# Mutating a minibinder against a Clostridium siderophore-interacting protein

A tryptophan stands out among the lysines and arginines at this site on a siderophore-interacting protein from Clostridium, the target of a 94-residue helical minibinder. All structures and binding changes described here are computed, not measured.

Target sequence: MDKELFRKTEGALYNYKTLIAEVENLKIAIAEEKKEYKGCSAITYEEKTAPTNKFNSTVENEVMTKDKQLSRLNEELEIKQLSIQRIENALEPLVDREKEIVELKYFKKLKTWEMVGERVNLSGDYCRNLGKDIIERVSKILFIEKCI

Starting binder: DWFDELDDFDILAGRLNDKPGEYNIRGKKVMAYSKELYKKSPEFKELYDKIADIAFDIDDNMVFLSDEEIEEKLKEARKLFDEYVELYEKLRNQ

Co-folded model of the target and the binder:
């Protein structure tokens, strides 16, 4: 079994809940940025005391900055959503007991395999060995590009 | 490299099905688990438990440990394994 692939797979599963939360906050950040973008456009029509060329150039720079920020946020959102989809696809073939073991060890982050075993009525040793097999199988789907 | 070495210590420390018999562990034929020796010899129990604790600590925490940290932990396991082999051979010949 490839050590690096094993470790990357464990890390991806361990980070899954964080990835979910980051996506939700990116959606909020994008919504907030769109609200500011509309507000910036409304300010343009109310300022009459500045020279027209200077005022319009300042507003155009602010709009371009907001468009660039929105593009960055949407790119980050797409990257993280694709990462979540790849993890979920890799977990789909696992049987219910195996999905429960992943949930306990990697999503709920129980500290020891003995604790996982207690929850599923298996020995900690059995769960350790099954966990290694699960990670190997998940890795072959999650990182399919490295395995064909 | 340490990945394969950890597997050897996991085999030694494994209690899956409590199968009797000898295994090839790090090039030595040893009993991976002996329920009788474990119960009757405090020294065997101590060495077995120490090696198992190191292997399981690595397995429990692998996502947080660097390769260097894992290698350092395995240095102690290697030392304990040498003592384990010697003790097992003495107890087996009694």
């Amino acid at each position: 079994m490839d050590k690096e692939l094993f470790r990357k797979t464990e890390g991806a599963l361990y980070n899954y809940k964080t990835l979910i939360a980051e996506v939700e906050n990116l959606k909020i950040a994008i919504a907030e940025e769109k609200k500011e973008y509309k507000g910036c456009s409304a300010i343009t029509y109310e300022e009459k005391t500045a020279p027209t060329n200077k005022f319009n150039s300042t507003v155009e720079n602010e709009v371009m900055t907001k468009d660039k920020q929105l593009s960055r946020l949407n790119e980050e959102l797409e990257i993280k959503q694709l990462s979540i989809q790849r993890i979920e696809n890799a977990l789909e073939p696992l049987v219910d007991r195996e999905k429960e073991i992943v949930e306990l060890k990697y999503f709920k982050k129980l500290k020891t395999w003995e604790m996982v075993g207690e929850r599923v009525n298996l020995s900690g040793d059995y769960c350790r060995n099954l966990g290694k097999d699960i990670i190997e199988r998940v890795s072959k789907i999650l990182f399919i590009e490295k395995c064909i | 490299d340490w990945f394969d070495e950890l597997d050897d210590f996991d085999i030694l420390a494994g209690r899956l099905n409590d199968k009797p018999g000898e295994y090839n562990i790090r090039g030595k034929k040893v009993m991976a688990y002996s329920k009788e020796l474990y119960k009757k010899s405090p020294e065997f129990k101590e060495l077995y438990d120490k090696i198992a604790d190191i292997a399981f600590d690595i397995d429990d925490n692998m996502v947080f440990l660097s390769d260097e940290e894992i290698e350092e932990k395995l240095k102690e396991a290697r030392k304990l394994f040498d003592e384990y082999v010697e003790l097992y051979e003495k107890l087996r010949n009694q």

Binder helix 3 runs across the site, with D59 and D60 at the target's tryptophan, W113, and V63 and F64 against target Y14. Helix 1 sets W2 and F3 against the target's N-terminal region. Each mutant is made from, and compared with, the parent sequence, meaning the best design so far. Mutated positions always belong to the binder.

## R to P at position 15 and D to E at position 59

The predicted effect of these mutations is to weaken binding greatly. Loop residue R15 only grazes target D125, and proline makes no lasting contact. Binder D59 hydrogen-bonds through its backbone to target W113; the longer glutamate loses that bond while gaining salt bridges to target R128 and K132. Either the lost bond or a loop constrained by proline could be responsible.

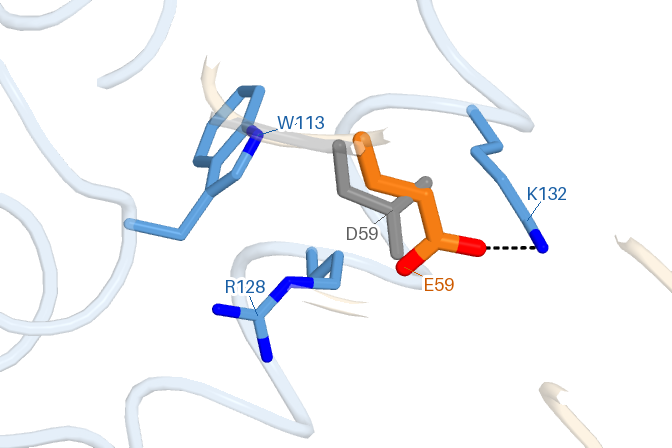
D to E at position 59, with the old side chain gray, the new one orange, and target W113, R128 and K132 blue. In every panel, a dashed line is a polar contact in that particular model; the description keeps to bonds found in a majority of the models.

## F to Y at position 56

This mutant's affinity is estimated to be close to that of the parent sequence. Both rings lie against target R128, and the tyrosine adds a hydrogen bond to target D125. That bond may only repay the cost of taking its partners out of water. The parent keeps F56.

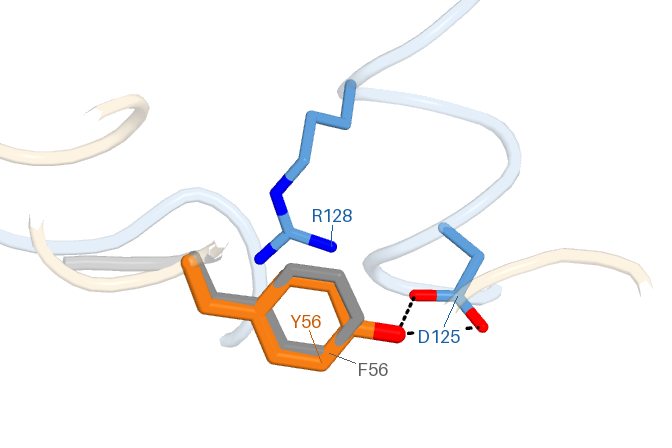
F to Y at position 56, beside target D125 and R128.

## D to S at position 59 and D to P at position 60

In silico, this pair should lower affinity sharply. In the parent, D60 rests on target T112, hydrogen-bonds to K105 and the W113 backbone, and pairs with R128, while binder D59 also meets W113 and R128. The mutant cannot be placed reliably on the target. Removing both charges and putting proline in a helix are each plausible causes.

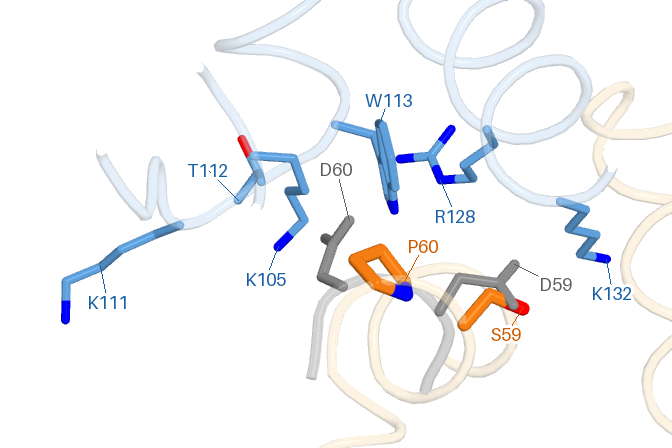
D to S at position 59 and D to P at position 60, overlaid on the parent's pose near target K105, T112, W113 and R128.

## R to L at position 15 and V to K at position 63

These mutations are expected to weaken binding severely. Binder R15 hardly reaches the target, whereas V63 nestles against target E10 and Y14. No dependable bound arrangement emerges. A long, charged lysine may fit poorly in the valine's place, although the loop mutation could contribute.

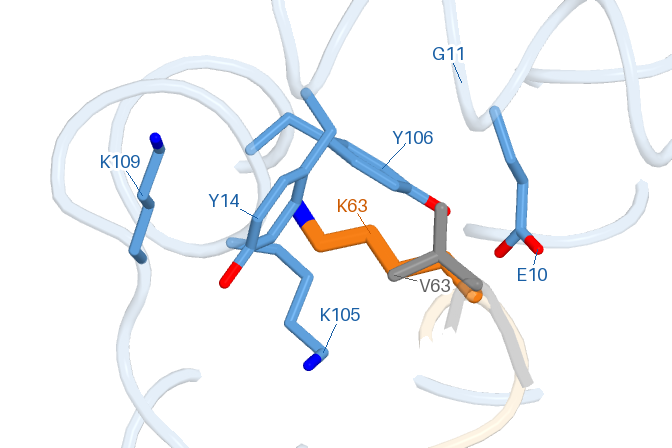
V to K at position 63, overlaid on the parent's pose near target E10, Y14, K105 and K109.

## D to I at position 10 and L to M at position 65

Estimated affinity for this mutant is lower than for the parent sequence. Binder D10 forms a salt bridge with target K132, while isoleucine merely brushes K132 and R128. Methionine preserves the backbone hydrogen bond from position 65 to target R7, but binder D59 loses its bond to W113. The missing charge pair is a likely cause, though neither mutation is tested alone.

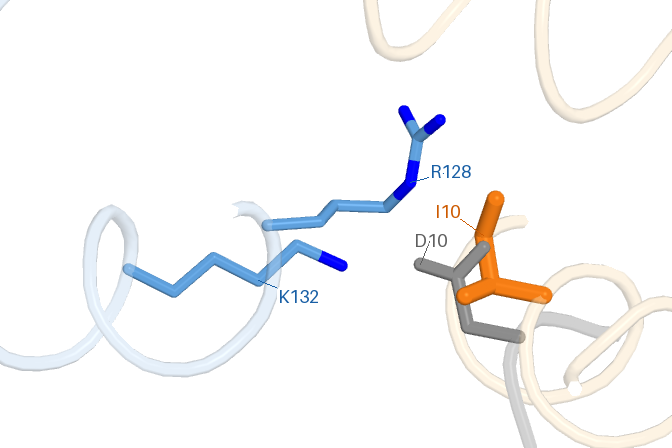
D to I at position 10, beside target R128 and K132.

## R to L at position 15 and F to W at position 56

By calculation, these mutations should reduce affinity substantially. They replace the light touch of R15 on target D125 and the packing of F56 against target R128, and the new contacts are too uncertain to read. Tryptophan may be too bulky, but leucine at position 15 has now appeared in two poor mutants and is also suspect.

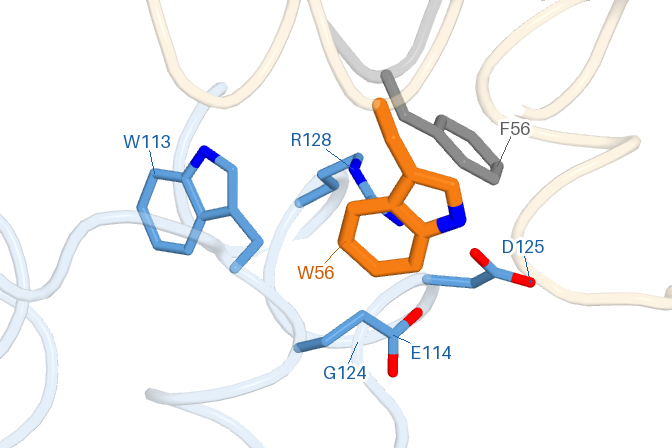
F to W at position 56, overlaid on the parent's pose near target W113, D125 and R128.

## F to E at position 3

What this mutation does to modelled binding is weaken it greatly. Binder F3 lies against target M1, K3 and F6, and with glutamate there the binder finds no convincing placement. A carboxylate is probably a poor partner for the nonpolar surfaces that the ring covers.

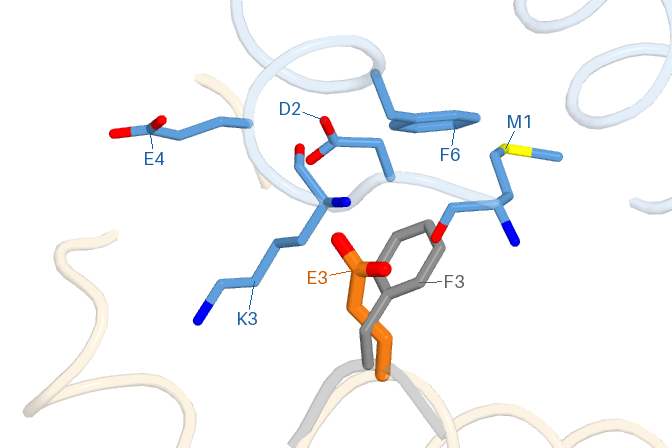
F to E at position 3, overlaid on the parent's pose near target M1, K3 and F6.

## F to L at position 64

The leucine mutant's affinity is estimated to be higher than that of the parent sequence. Both side chains sit against target Y14, so the contacts do not explain the gain; perhaps the smaller leucine fits more easily. The mutation is carried forward into a new parent sequence.

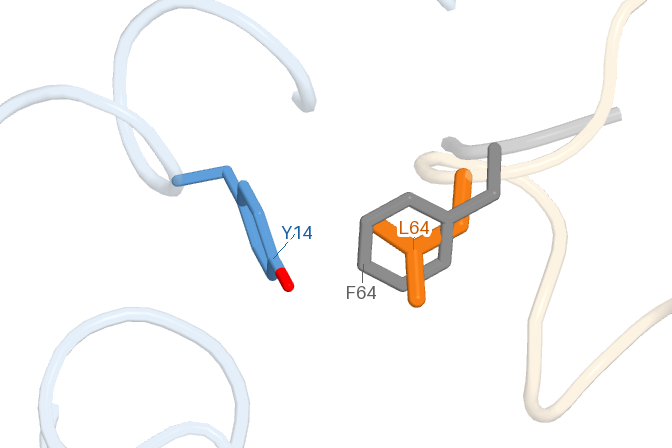
F to L at position 64, beside target Y14.

## D to G at position 60

In silico, this mutation should lower affinity steeply. Glycine removes the side chain from a residue that engages target K105, T112, W113 and R128, and no trustworthy complex results. Position 60 therefore matters in its own right, presumably through those contacts, through glycine's tendency to loosen a helix, or both.

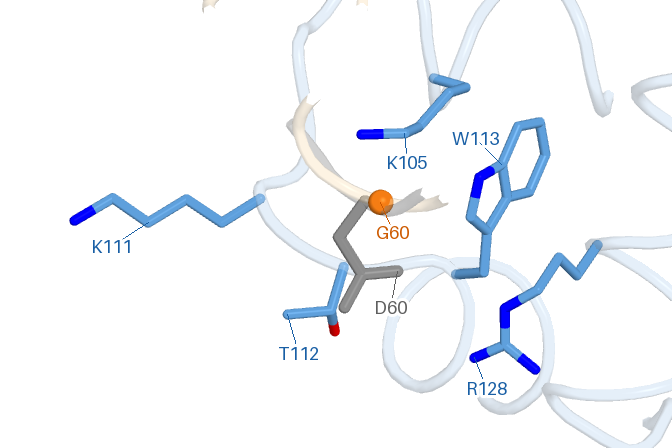
D to G at position 60, overlaid on the parent's pose near target K105, T112, W113 and R128.

## F to Y at position 56 and V to S at position 63

Together, these mutations are predicted to make binding much weaker. The parent's F56 leans on target R128 and its V63 on target E10 and Y14, but the mutant's placement is uncertain. Because tyrosine was neutral earlier, suspicion falls on the small, polar serine.

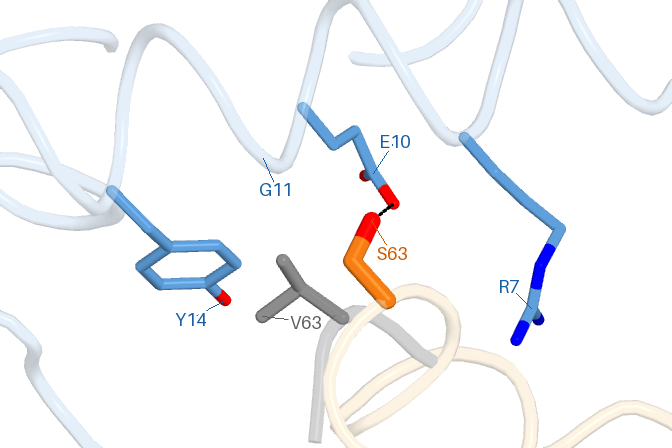
V to S at position 63, among target R7, E10, G11 and Y14.

## F to Y at position 56, with L64 present

Affinity is estimated to stay near that of the parent sequence. Here the tyrosine only skims target D125, in place of the phenylalanine's packing against target R128. It is not carried forward, but its neutrality further implicates the serine in the preceding mutant.

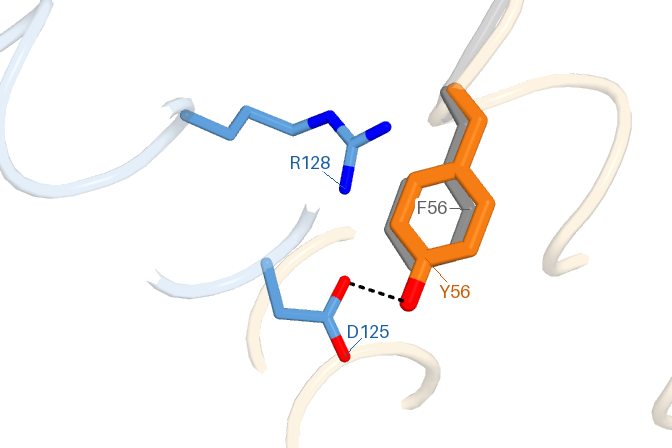
F to Y at position 56, with target D125 and R128.

## G to S at position 14 and F to Y at position 56

In the model, this pair should raise affinity. Binder G14 has no persistent contact, while serine lightly touches target D125 and N129. Y56 keeps the packing against target R128 and hydrogen-bonds to D125. The binder's loop also engages D125, through the backbone of R15 and packing by L16, although D60 loses its salt bridge to R128.

Since tyrosine alone is neutral, the serine appears necessary, perhaps because it settles a flexible loop. Whether it would suffice without tyrosine is untested. Both mutations join the parent sequence.

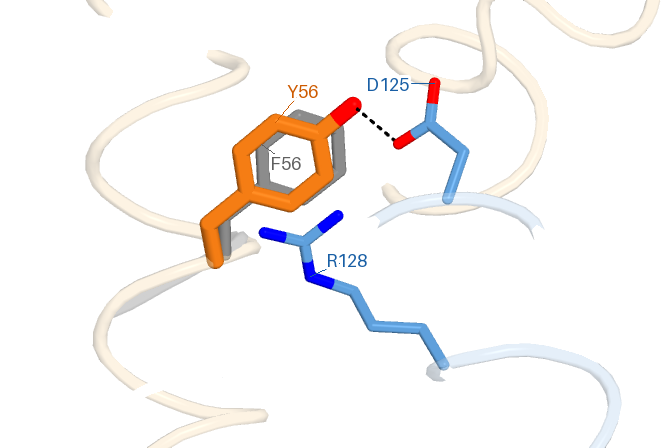
F to Y at position 56, next to target D125 and R128.

## L to E at position 16 and V to S at position 63

The computed effect of this pair is to weaken binding greatly. Where L16 rests against target D125, glutamate brings like charges together. Serine hydrogen-bonds to target E10 and still touches Y14, but binder L64 leaves Y14, and binder D59 trades its bond to W113 for salt bridges with target R128 and K132. Charge repulsion and a shifted helix 3 could both contribute.

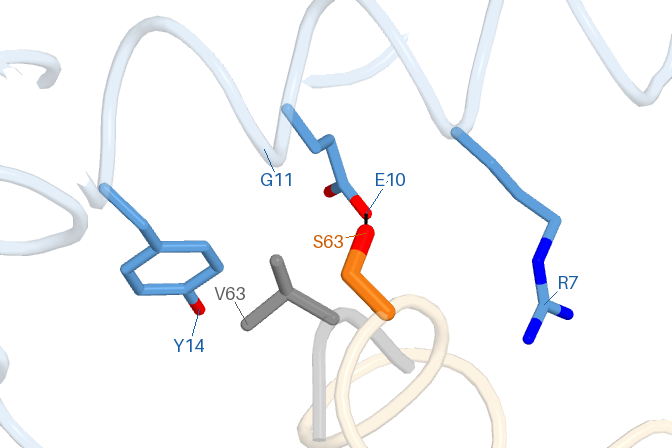
V to S at position 63, near target R7, E10, G11 and Y14.

## F to M at position 3 and V to S at position 63

This mutant's estimated affinity falls far below that of the parent sequence. Methionine contacts target K3 and F6, as phenylalanine does. Serine again bonds to target E10, and again binder L64 loses Y14 and binder D59 loses W113, pairing instead with target K132. The recurring pattern points to the serine and leaves methionine's effect unknown.

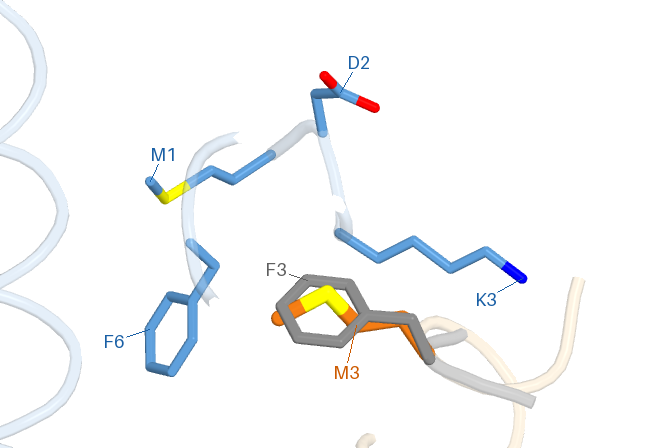
F to M at position 3, beside target M1, K3 and F6.

## V to S at position 63

In silico, this mutation alone should lower affinity sharply. Serine replaces the valine's packing against target E10 with a hydrogen bond and stays against Y14. Once more, binder L64 parts from Y14 and binder D59 from W113. New salt bridges, from binder D59 to target K132 and binder D60 to target R128, do not compensate. The valine's branched, nonpolar shape seems to seat this stretch of helix for its neighbours.

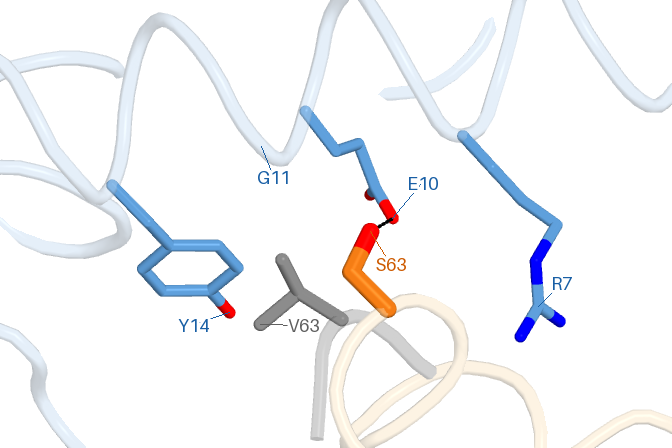
V to S at position 63, with target R7, E10, G11 and Y14.

## F to Y at position 3

Adding this hydroxyl is predicted to weaken binding. Tyrosine retains the phenylalanine's contacts with target K3 and F6, and binder D1 gains one with K3, so the contacts leave the loss unexplained. The hydroxyl may be costly to accommodate near a nonpolar patch. The parent keeps F3.

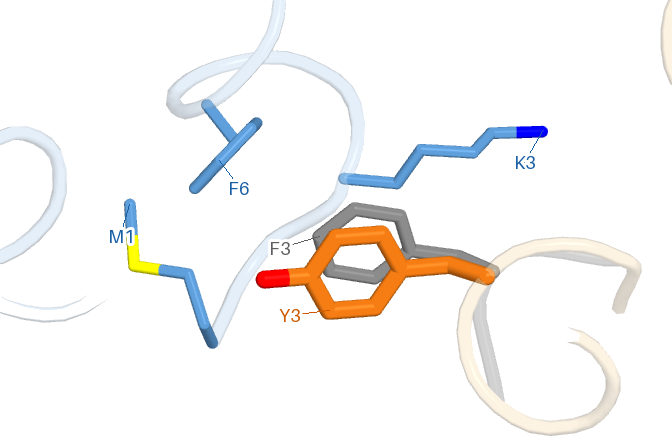
F to Y at position 3, beside target M1, K3 and F6.

## G to S at position 14, F to Y at position 56 and F to L at position 64

The best design carries these three mutations. It is predicted to bind far better than the starting binder, and its interface is modelled with confidence.

Final binder: DWFDELDDFDILASRLNDKPGEYNIRGKKVMAYSKELYKKSPEFKELYDKIADIAYDIDDNMVLLSDEEIEEKLKEARKLFDEYVELYEKLRNQ

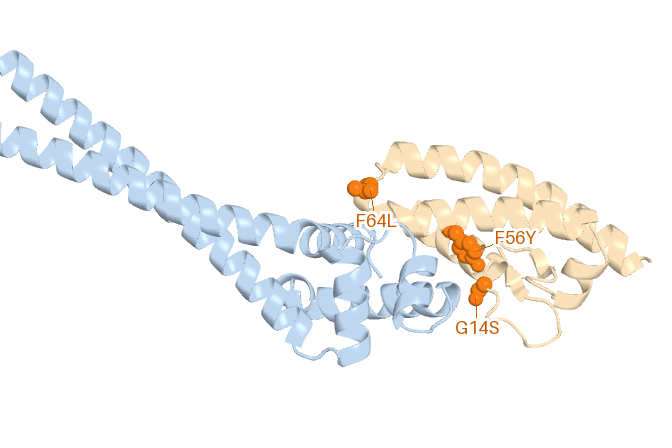
The whole final complex, with the target pale blue, the binder pale orange, and side chains that differ from the start as orange spheres.

## What this target wants from a binder

The predictions favor an interface built on helix 3, with aspartates at positions 59 and 60 facing target W113, valine at 63 against target E10 and Y14, and leucine over phenylalanine at 64. On helix 1, they favor phenylalanine at position 3 against target F6, and probably an acid at 10 opposite target K132. Serine at 14 combined with tyrosine at 56 gathers contacts around target D125. Binder W2, M62 and D67 also contact the target's N-terminal helix, but their preferences are untested.

The models argue against glutamate or tyrosine at position 3, glycine at 60 and serine at 63. Proline in helix 3, lysine at 63 and an acid beside target D125 also look unfavorable, though only on the evidence of paired mutations. Extra salt bridges are a poor guide on this positively charged surface: every mutant that gains them while losing the bond from position 59 to target W113 is predicted to bind much more weakly.